The target was the PurS subunit of phosphoribosylformylglycinamidine synthase from a Bacteroidota bacterium.

Target sequence: MALYEVLVSVLLRPVLLDPEGETIARAIQRQGQPAVQGVRAGRAFLLYLQAPDPEAALRIADEVAQRLLHNPVVEIYLIHPPKAVPSQQAAPL

Starting nanobody: QVQLQESGGGLVQAGGSLRLSCAASGRTSGLYTMAWFRQTPGKEREFVAAIWLLEDETLYADSVKGRLTISRGNAKNTVSLQMNVLKPDDTAVYYCAADPHFGFRRYEYWGQGTQVTVSS

In silico complex, binder last:
Amino acid sequence: MALYEVLVSVLLRPVLLDPEGETIARAIQRQGQPAVQGVRAGRAFLLYLQAPDPEAALRIADEVAQRLLHNPVVEIYLIHPPKAVPSQQAAPL
Amino acid sequence: QVQLQESGGGLVQAGGSLRLSCAASGRTSGLYTMAWFRQTPGKEREFVAAIWLLEDETLYADSVKGRLTISRGNAKNTVSLQMNVLKPDDTAVYYCAADPHFGFRRYEYWGQGTQVTVSS
């Protein structure tokens, strides 16, 4: 068993308007960075979970994200690569 | 809407090498992860390796670490599995998988598979 850090990003489905992202993109462009053509805003969840290996960590994160972290009607989620947390550094969470 | 085609399988002697390739066609612009799985008759499909296409990060099953390497191929929307120091236990049908929105457990798209046979 090891401790894993797994980042889950939640965004609106691409077909839906994202007024927060549009507002942010316009602000960035007004401050002088027109290379930013758009922004999609969302939420991120940094999960700390125990698993025997990174594959198991991903399976747990996927189940949690699917059931609890997003509204499937309007949102999608992405699970980023898991990162092992060194056990000597980690205090109990 | 996405089709995956594996190639590069075949017969090889133990200790030898093979390079598998998987080409994605169709509406590929939304793919986030690609992976390799393998299956022997009578057993469940086993995860081998994955690559996150945006982050360019990889993950390997413990049984293949140091011997198999997943990477992007030379052609657009292609990934490869370089297989070195092959063992008879590596004999299986190898499947390419891809997913547009999340990585590991529920891959939406699968190839037909390519046979790898490792003789002693």

All structures were modelled and all effects on binding were computed from them, not measured.

The first candidate carried F102→Q in the binder's CDR3, where the phenylalanine had only grazed target D62 and I79. It scored above the starting design and became the running best. The glutamine made just a light contact with target Y77, so the contacts did not explain the gain.

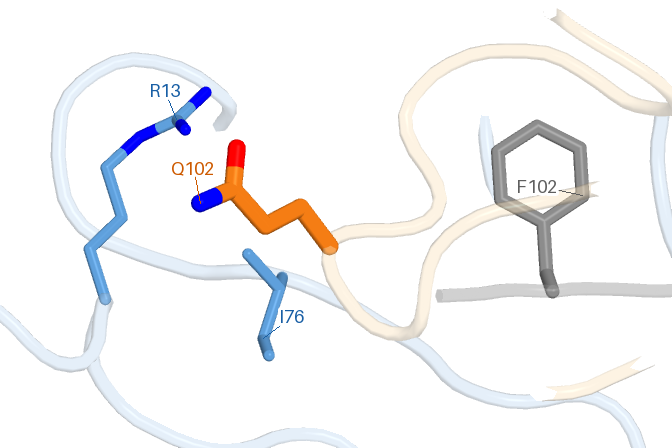
F102→Q is overlaid on the new pose near target R13 and I76, with the old side chain gray, the new one orange and target residues blue. Throughout, dashed lines are the polar contacts of just the one model drawn; the discussion ignores those that don't recur across predictions.

The next candidate combined Y32→F in CDR1 with G103→I and R106→M in CDR3. Binder Y32 had rested on target L78 and hydrogen-bonded to H80, while binder G103 and R106 had brushed target Y77 and D62, respectively. The calculation disfavored this set. No reliable pose emerged, leaving the lost tyrosine hydroxyl as only one possible cause.

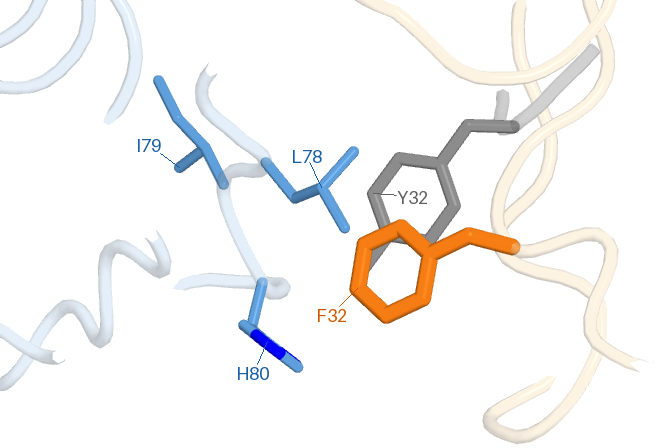
Y32→F is shown beside target L78, I79 and H80.

Q102→F, G103→W and R106→V made CDR3 more hydrophobic. Binder Q102 and G103 had been in slight contact with target Y77, and binder R106 with target D62. By the model, this candidate was far less likely to bind than the running best. Its placement was uncertain, but a tryptophan may have been hard to fit where the loop had held a glycine.

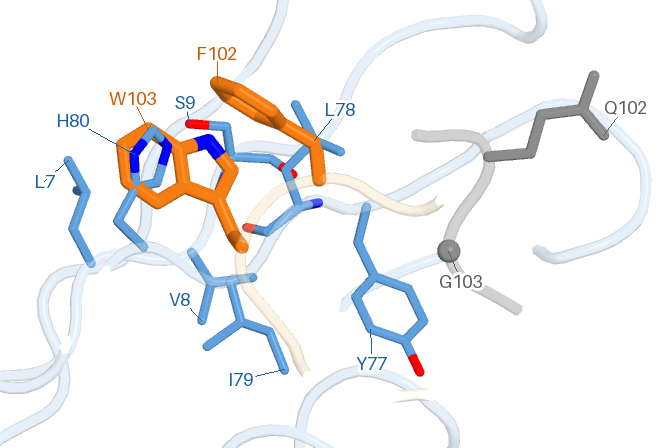
Q102→F and G103→W are overlaid on the earlier pose near target L7 to S9 and Y77 to H80.

L59→F changed a CDR2 leucine that had lain against P54, in a target helix. The candidate scored far below the running best and could not be placed with confidence. Since both side chains are hydrophobic, the result suggested that size or shape mattered here, with a rigid ring fitting less well than leucine.

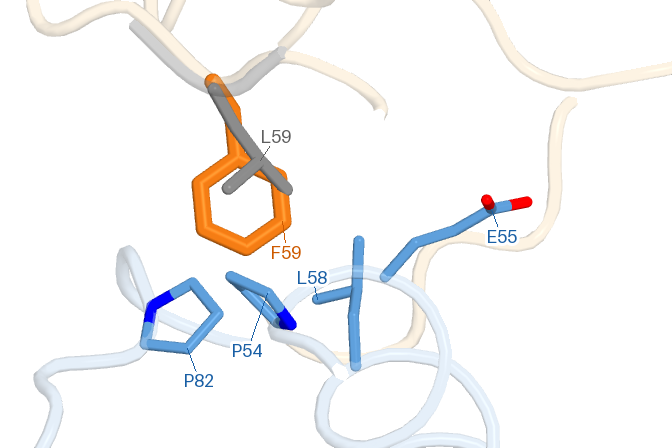
L59→F is overlaid on the earlier pose near target P54, E55, L58 and P82.

Also in CDR2, W52→V replaced a tryptophan that had nestled among target L58, H80, P81 and P82 and hydrogen-bonded to the backbone of target I79. The mutation was strongly disfavored by the calculation, and no dependable pose was found. Valine was presumably too small to cover that surface, and its side chain could donate no hydrogen bond.

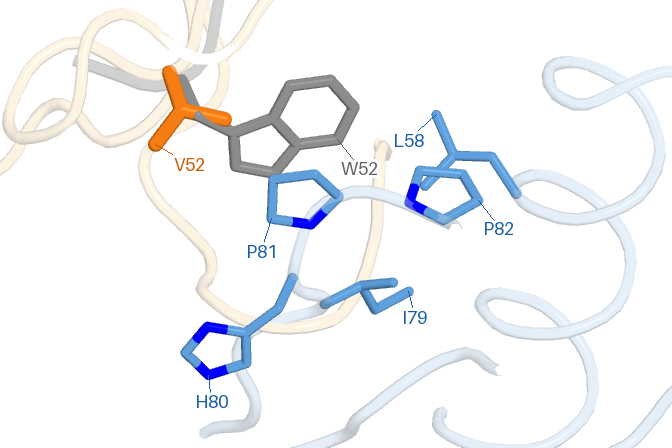
W52→V is overlaid on the earlier pose beside target L58 and I79 to P82.

Another candidate joined E57→S, Q102→F and R105→P. Binder E57 had leaned on target P81, binder Q102 had grazed target Y77, and binder R105 had had no lasting partner. Together the mutations scored far below the running best. The model settled on no clear pose. Lost packing or a proline-constrained loop could have contributed, but neither was tested alone.

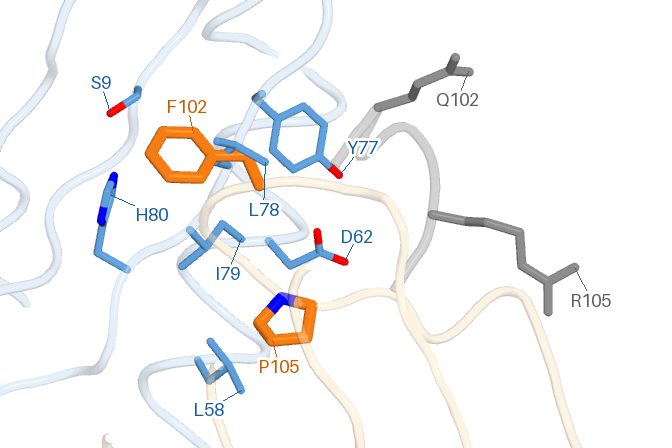
Q102→F and R105→P are overlaid on the earlier pose near target L58, D62 and Y77 to H80.

L59→Q came with F104→V and R106→F. Binder L59 had sat against target P54, and binder R106 had skimmed target D62. Binder F104, which lay on target E55, L58 and R59 at the start, had no stable contact in the running best. The model rated this candidate much less likely to bind and gave it no trustworthy placement. A polar glutamine may have been a poor partner for the proline ring, although the CDR3 mutations could also have been responsible.

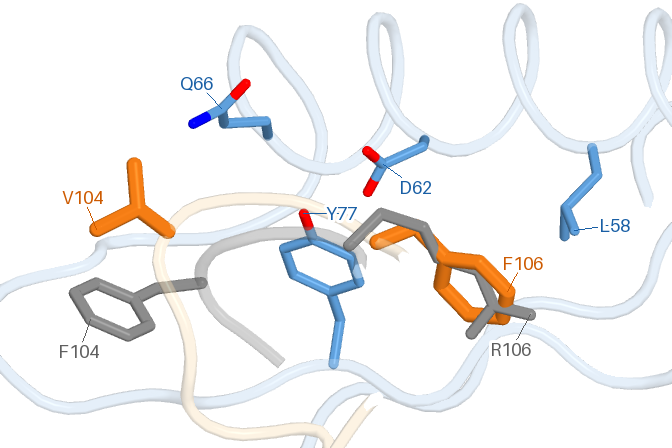
R106→F and F104→V are shown with target L58, D62, Q66 and Y77.

P100→H, H101→Y and Q102→G rewrote a continuous stretch of CDR3. Binder P100 had made no persistent contact, H101 had pressed against target I76, and Q102 had lightly met target Y77. The calculation favored this candidate, which became the running best.

The pose shifted, and binder Y101 spread across target L11, P14, I76 and L78. Binder H100 found no steady partner, while G102 brushed target R13, P14 and I76. Elsewhere, binder F104 settled against target R13, and binder R106 formed a salt bridge with target E55. The larger aromatic ring at 101 plausibly suited the nonpolar patch, and glycine may have helped the loop turn toward it, but the gain belonged to the whole set.

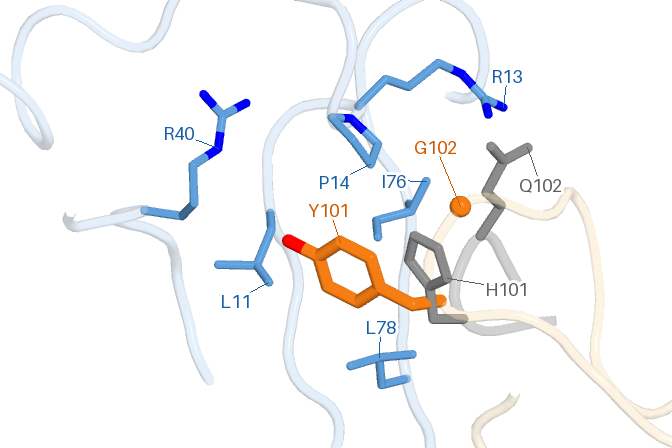
H101→Y and Q102→G are shown with target L11, R13, P14, R40, I76 and L78.

Further along CDR3 came F104→L, R105→S and Y107→M. The phenylalanine had rested on target R13, the arginine had grazed target Q66 and Y77, and the tyrosine had just reached target E55. This candidate scored above the running best, and all three mutations were carried forward.

The binder moved again. Its L104 lay against target L58, its S105 met target R59 and hydrogen-bonded to target D62, and its M107 had no stable contact. Binder Y101 traded packing on target L78 for Y77 and gained a backbone-to-backbone hydrogen bond with target I79. Binder R106 lost its salt bridge and its packing against target L58. A small, neutral serine may have fitted beside the target's positive R59 better than arginine could, though its effect was not isolated.

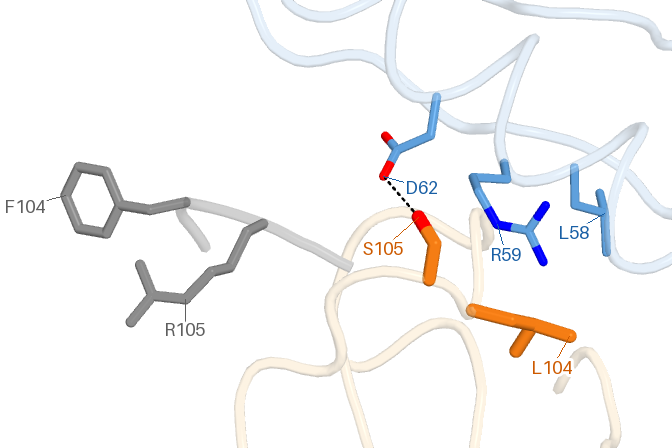
R105→S and F104→L are overlaid on the new pose beside target L58, R59 and D62.

The next candidate carried binder E55→V, H100→W and S105→D. Binder E55, in CDR2, had hydrogen-bonded to target H80 and rested on P81. Binder H100 had skimmed target Y77 and L78, and binder S105 had engaged target R59 and D62. Binding became far less likely, by the model, and no pose was convincing. Possible causes included the lost bond to H80 and repulsion between the new aspartate and target D62.

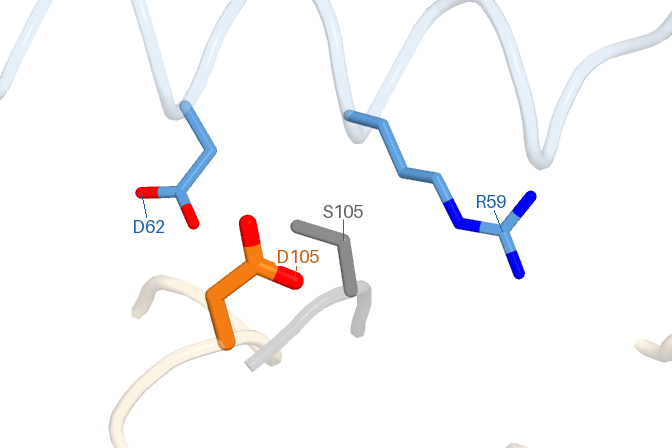
S105→D is shown beside target R59 and D62.

R106→S, on its own, shortened a binder arginine that had made only glancing contact with target D62 and Q66. It scored below the running best. The serine held no steady contact, which suggested that arginine's reach or positive charge had been useful near the acidic target D62.

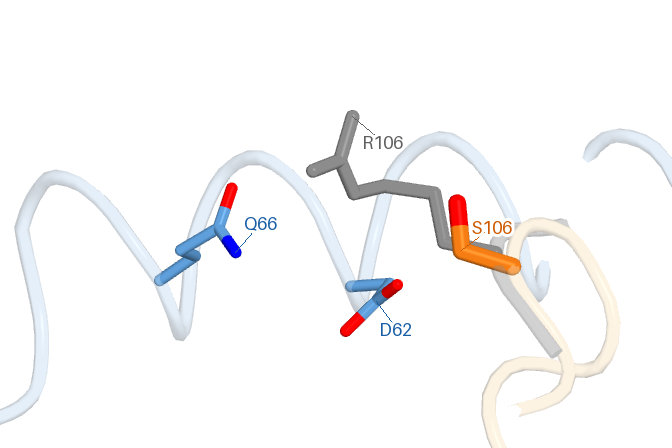
R106→S is shown with target D62 and Q66.

Y32→F, G102→A and S105→N were each chemically modest. Binder Y32 had lain on target L78 and hydrogen-bonded to H80, binder G102 had brushed target L58 and I79, and binder S105 had touched target R59 while bonding to target D62. The calculation strongly disfavored the combination.

Binder F32 lay along target L78, I79 and H80 but made no hydrogen bond. Binder A102 had no lasting contact, and N105 both bonded to and pressed against target D62. The missing hydroxyl at 32 or reduced backbone freedom at 102 may have been costly, but these effects could not be separated from the change at 105.

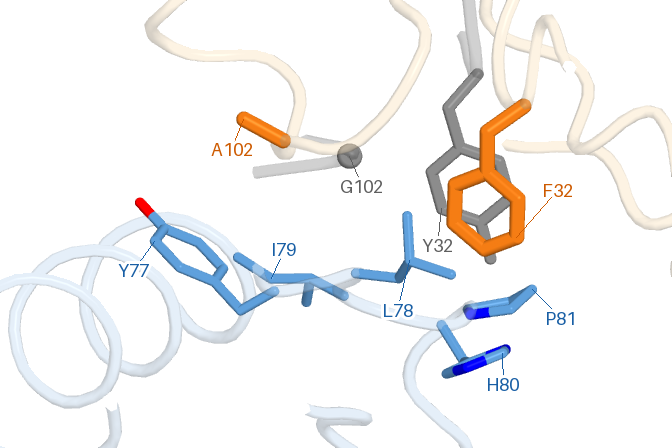
Y32→F and G102→A are shown with target Y77 to P81.

D99→L replaced an aspartate at the start of CDR3 that had had no stable contact with the target. By the model, this candidate was more likely to bind, and it became the running best.

The leucine had no steady target partner either. Binder Y101 returned to target P14 and I76, giving up its packing on Y77 and its backbone bond with I79, and binder L104 eased away from target L58. The binder's framework D62 also came close to target D53, a potentially repulsive pairing. These mixed changes did not clearly explain the gain, which may have arisen indirectly through the shape of the loop.

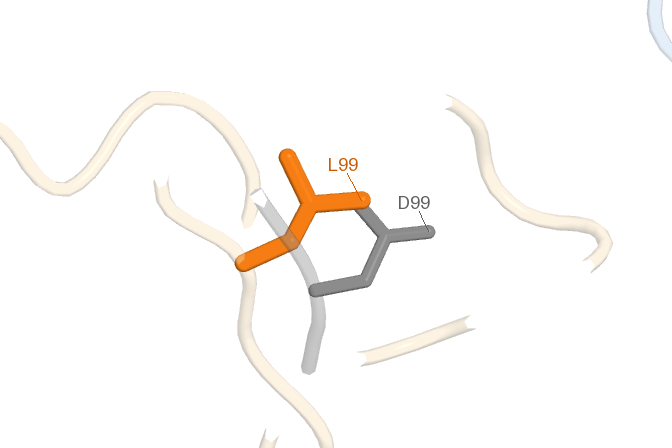
D99→L is shown with no target residue close enough to be drawn.

Y32→M was then combined with G102→D and G103→A. Binder Y32 had kept its contacts with target L78 and H80, binder G102 had formed a backbone-to-backbone hydrogen bond with target Y77, and binder G103 had grazed target D62, Y77 and I79. The candidate scored far below the running best and had no reliable pose. Methionine lacked tyrosine's ring and hydroxyl, and replacing both glycines may have hindered the loop's close approach to the target strand.

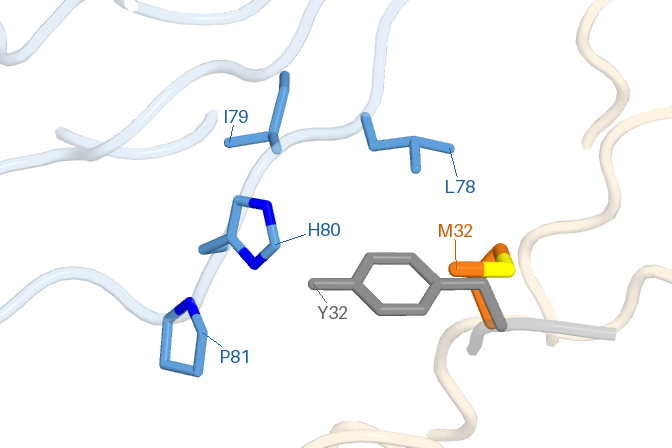
Y32→M is shown beside target L78 to P81.

W52→H put a smaller aromatic ring where the binder's tryptophan had covered target L58 and H80 to P82 and bonded to the I79 backbone. The calculation heavily disfavored it and left its placement unresolved. Histidine can donate a hydrogen bond, yet it fared poorly, as valine had, suggesting that the site needed the breadth and geometry of the indole ring.

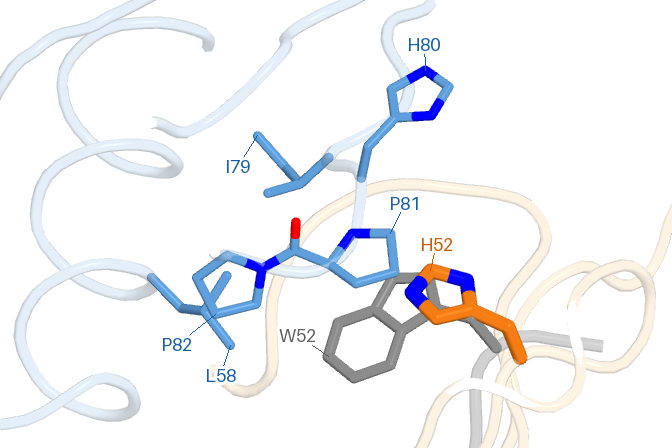
W52→H is overlaid on the earlier pose beside target L58 and I79 to P82.

L59→Y, Y101→R and L104→Y altered both CDR2 and CDR3. Binder L59 had rested on target P54, binder Y101 had lain on target P14 and I76, and binder L104 had lightly touched target L58 and D62. This candidate was much less likely to bind, by the model, and yielded no dependable pose. A ring at 59 may again have fitted badly, and a charged arginine at 101 probably suited the nonpolar patch less well.

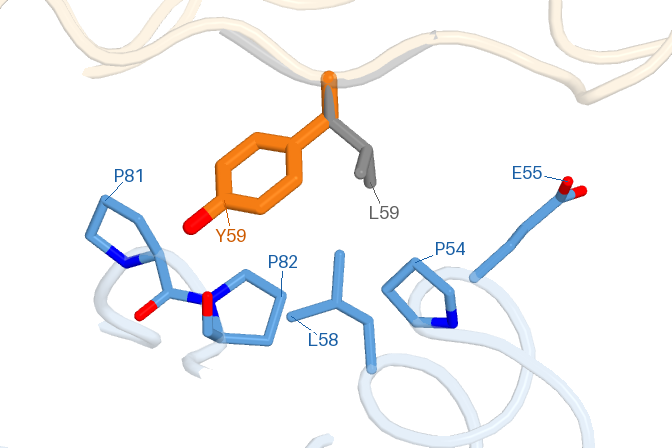
L59→Y is overlaid on the earlier pose near target P54, E55, L58, P81 and P82.

The overall best was the candidate that added D99→L. It scored far above the starting design, with moderate confidence in its predicted interface. Its mutations all lay in CDR3: D99→L, P100→H, H101→Y, F102→G (by way of glutamine), F104→L, R105→S and Y107→M.

Final sequence: QVQLQESGGGLVQAGGSLRLSCAASGRTSGLYTMAWFRQTPGKEREFVAAIWLLEDETLYADSVKGRLTISRGNAKNTVSLQMNVLKPDDTAVYYCAALHYGGLSRMEYWGQGTQVTVSS

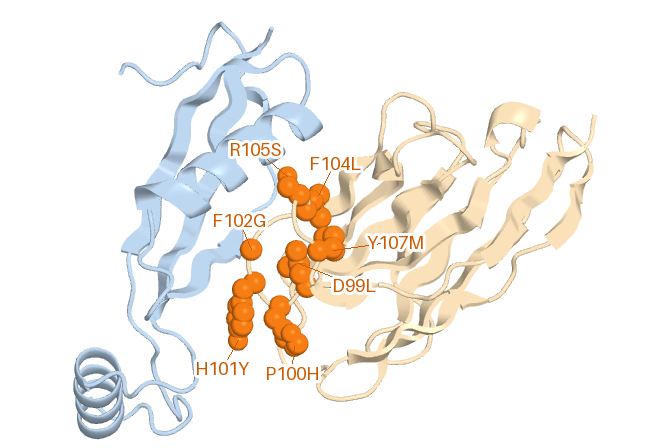
The final complex is shown with the target pale blue, the binder pale orange and side chains that differ from the start as orange spheres.

The predictions favored a binder that held the target's L78 to P82 stretch and the adjacent helix with its original CDR1 and CDR2. Single mutations gave the clearest support for a broad, hydrogen-bonding tryptophan at binder position 52 and for leucine at 59, against target P54. Binder Y32 and E55 supplied hydrogen bonds to target H80, though they were tested only in combinations. In the final model, binder E57 also formed a salt bridge with target K83, and framework F47 rested on target E55.

In CDR3, the predictions favored leucine over aspartate at 99 and a long arginine at 106, which ended up hydrogen-bonded to target Q66. Grouped mutations pointed, less certainly, to tyrosine at 101 against target P14 and I76, glycines at 102 and 103 beside target Y77, leucine at 104, and a small serine at 105, whose backbone bonded to target D62. The changes to avoid, by the model, were shrinking binder W52, putting a ring at 59 and cutting R106 back to serine, along with combinations that removed the hydrogen bonds to target H80, replaced the loop glycines or put an acid beside target D62.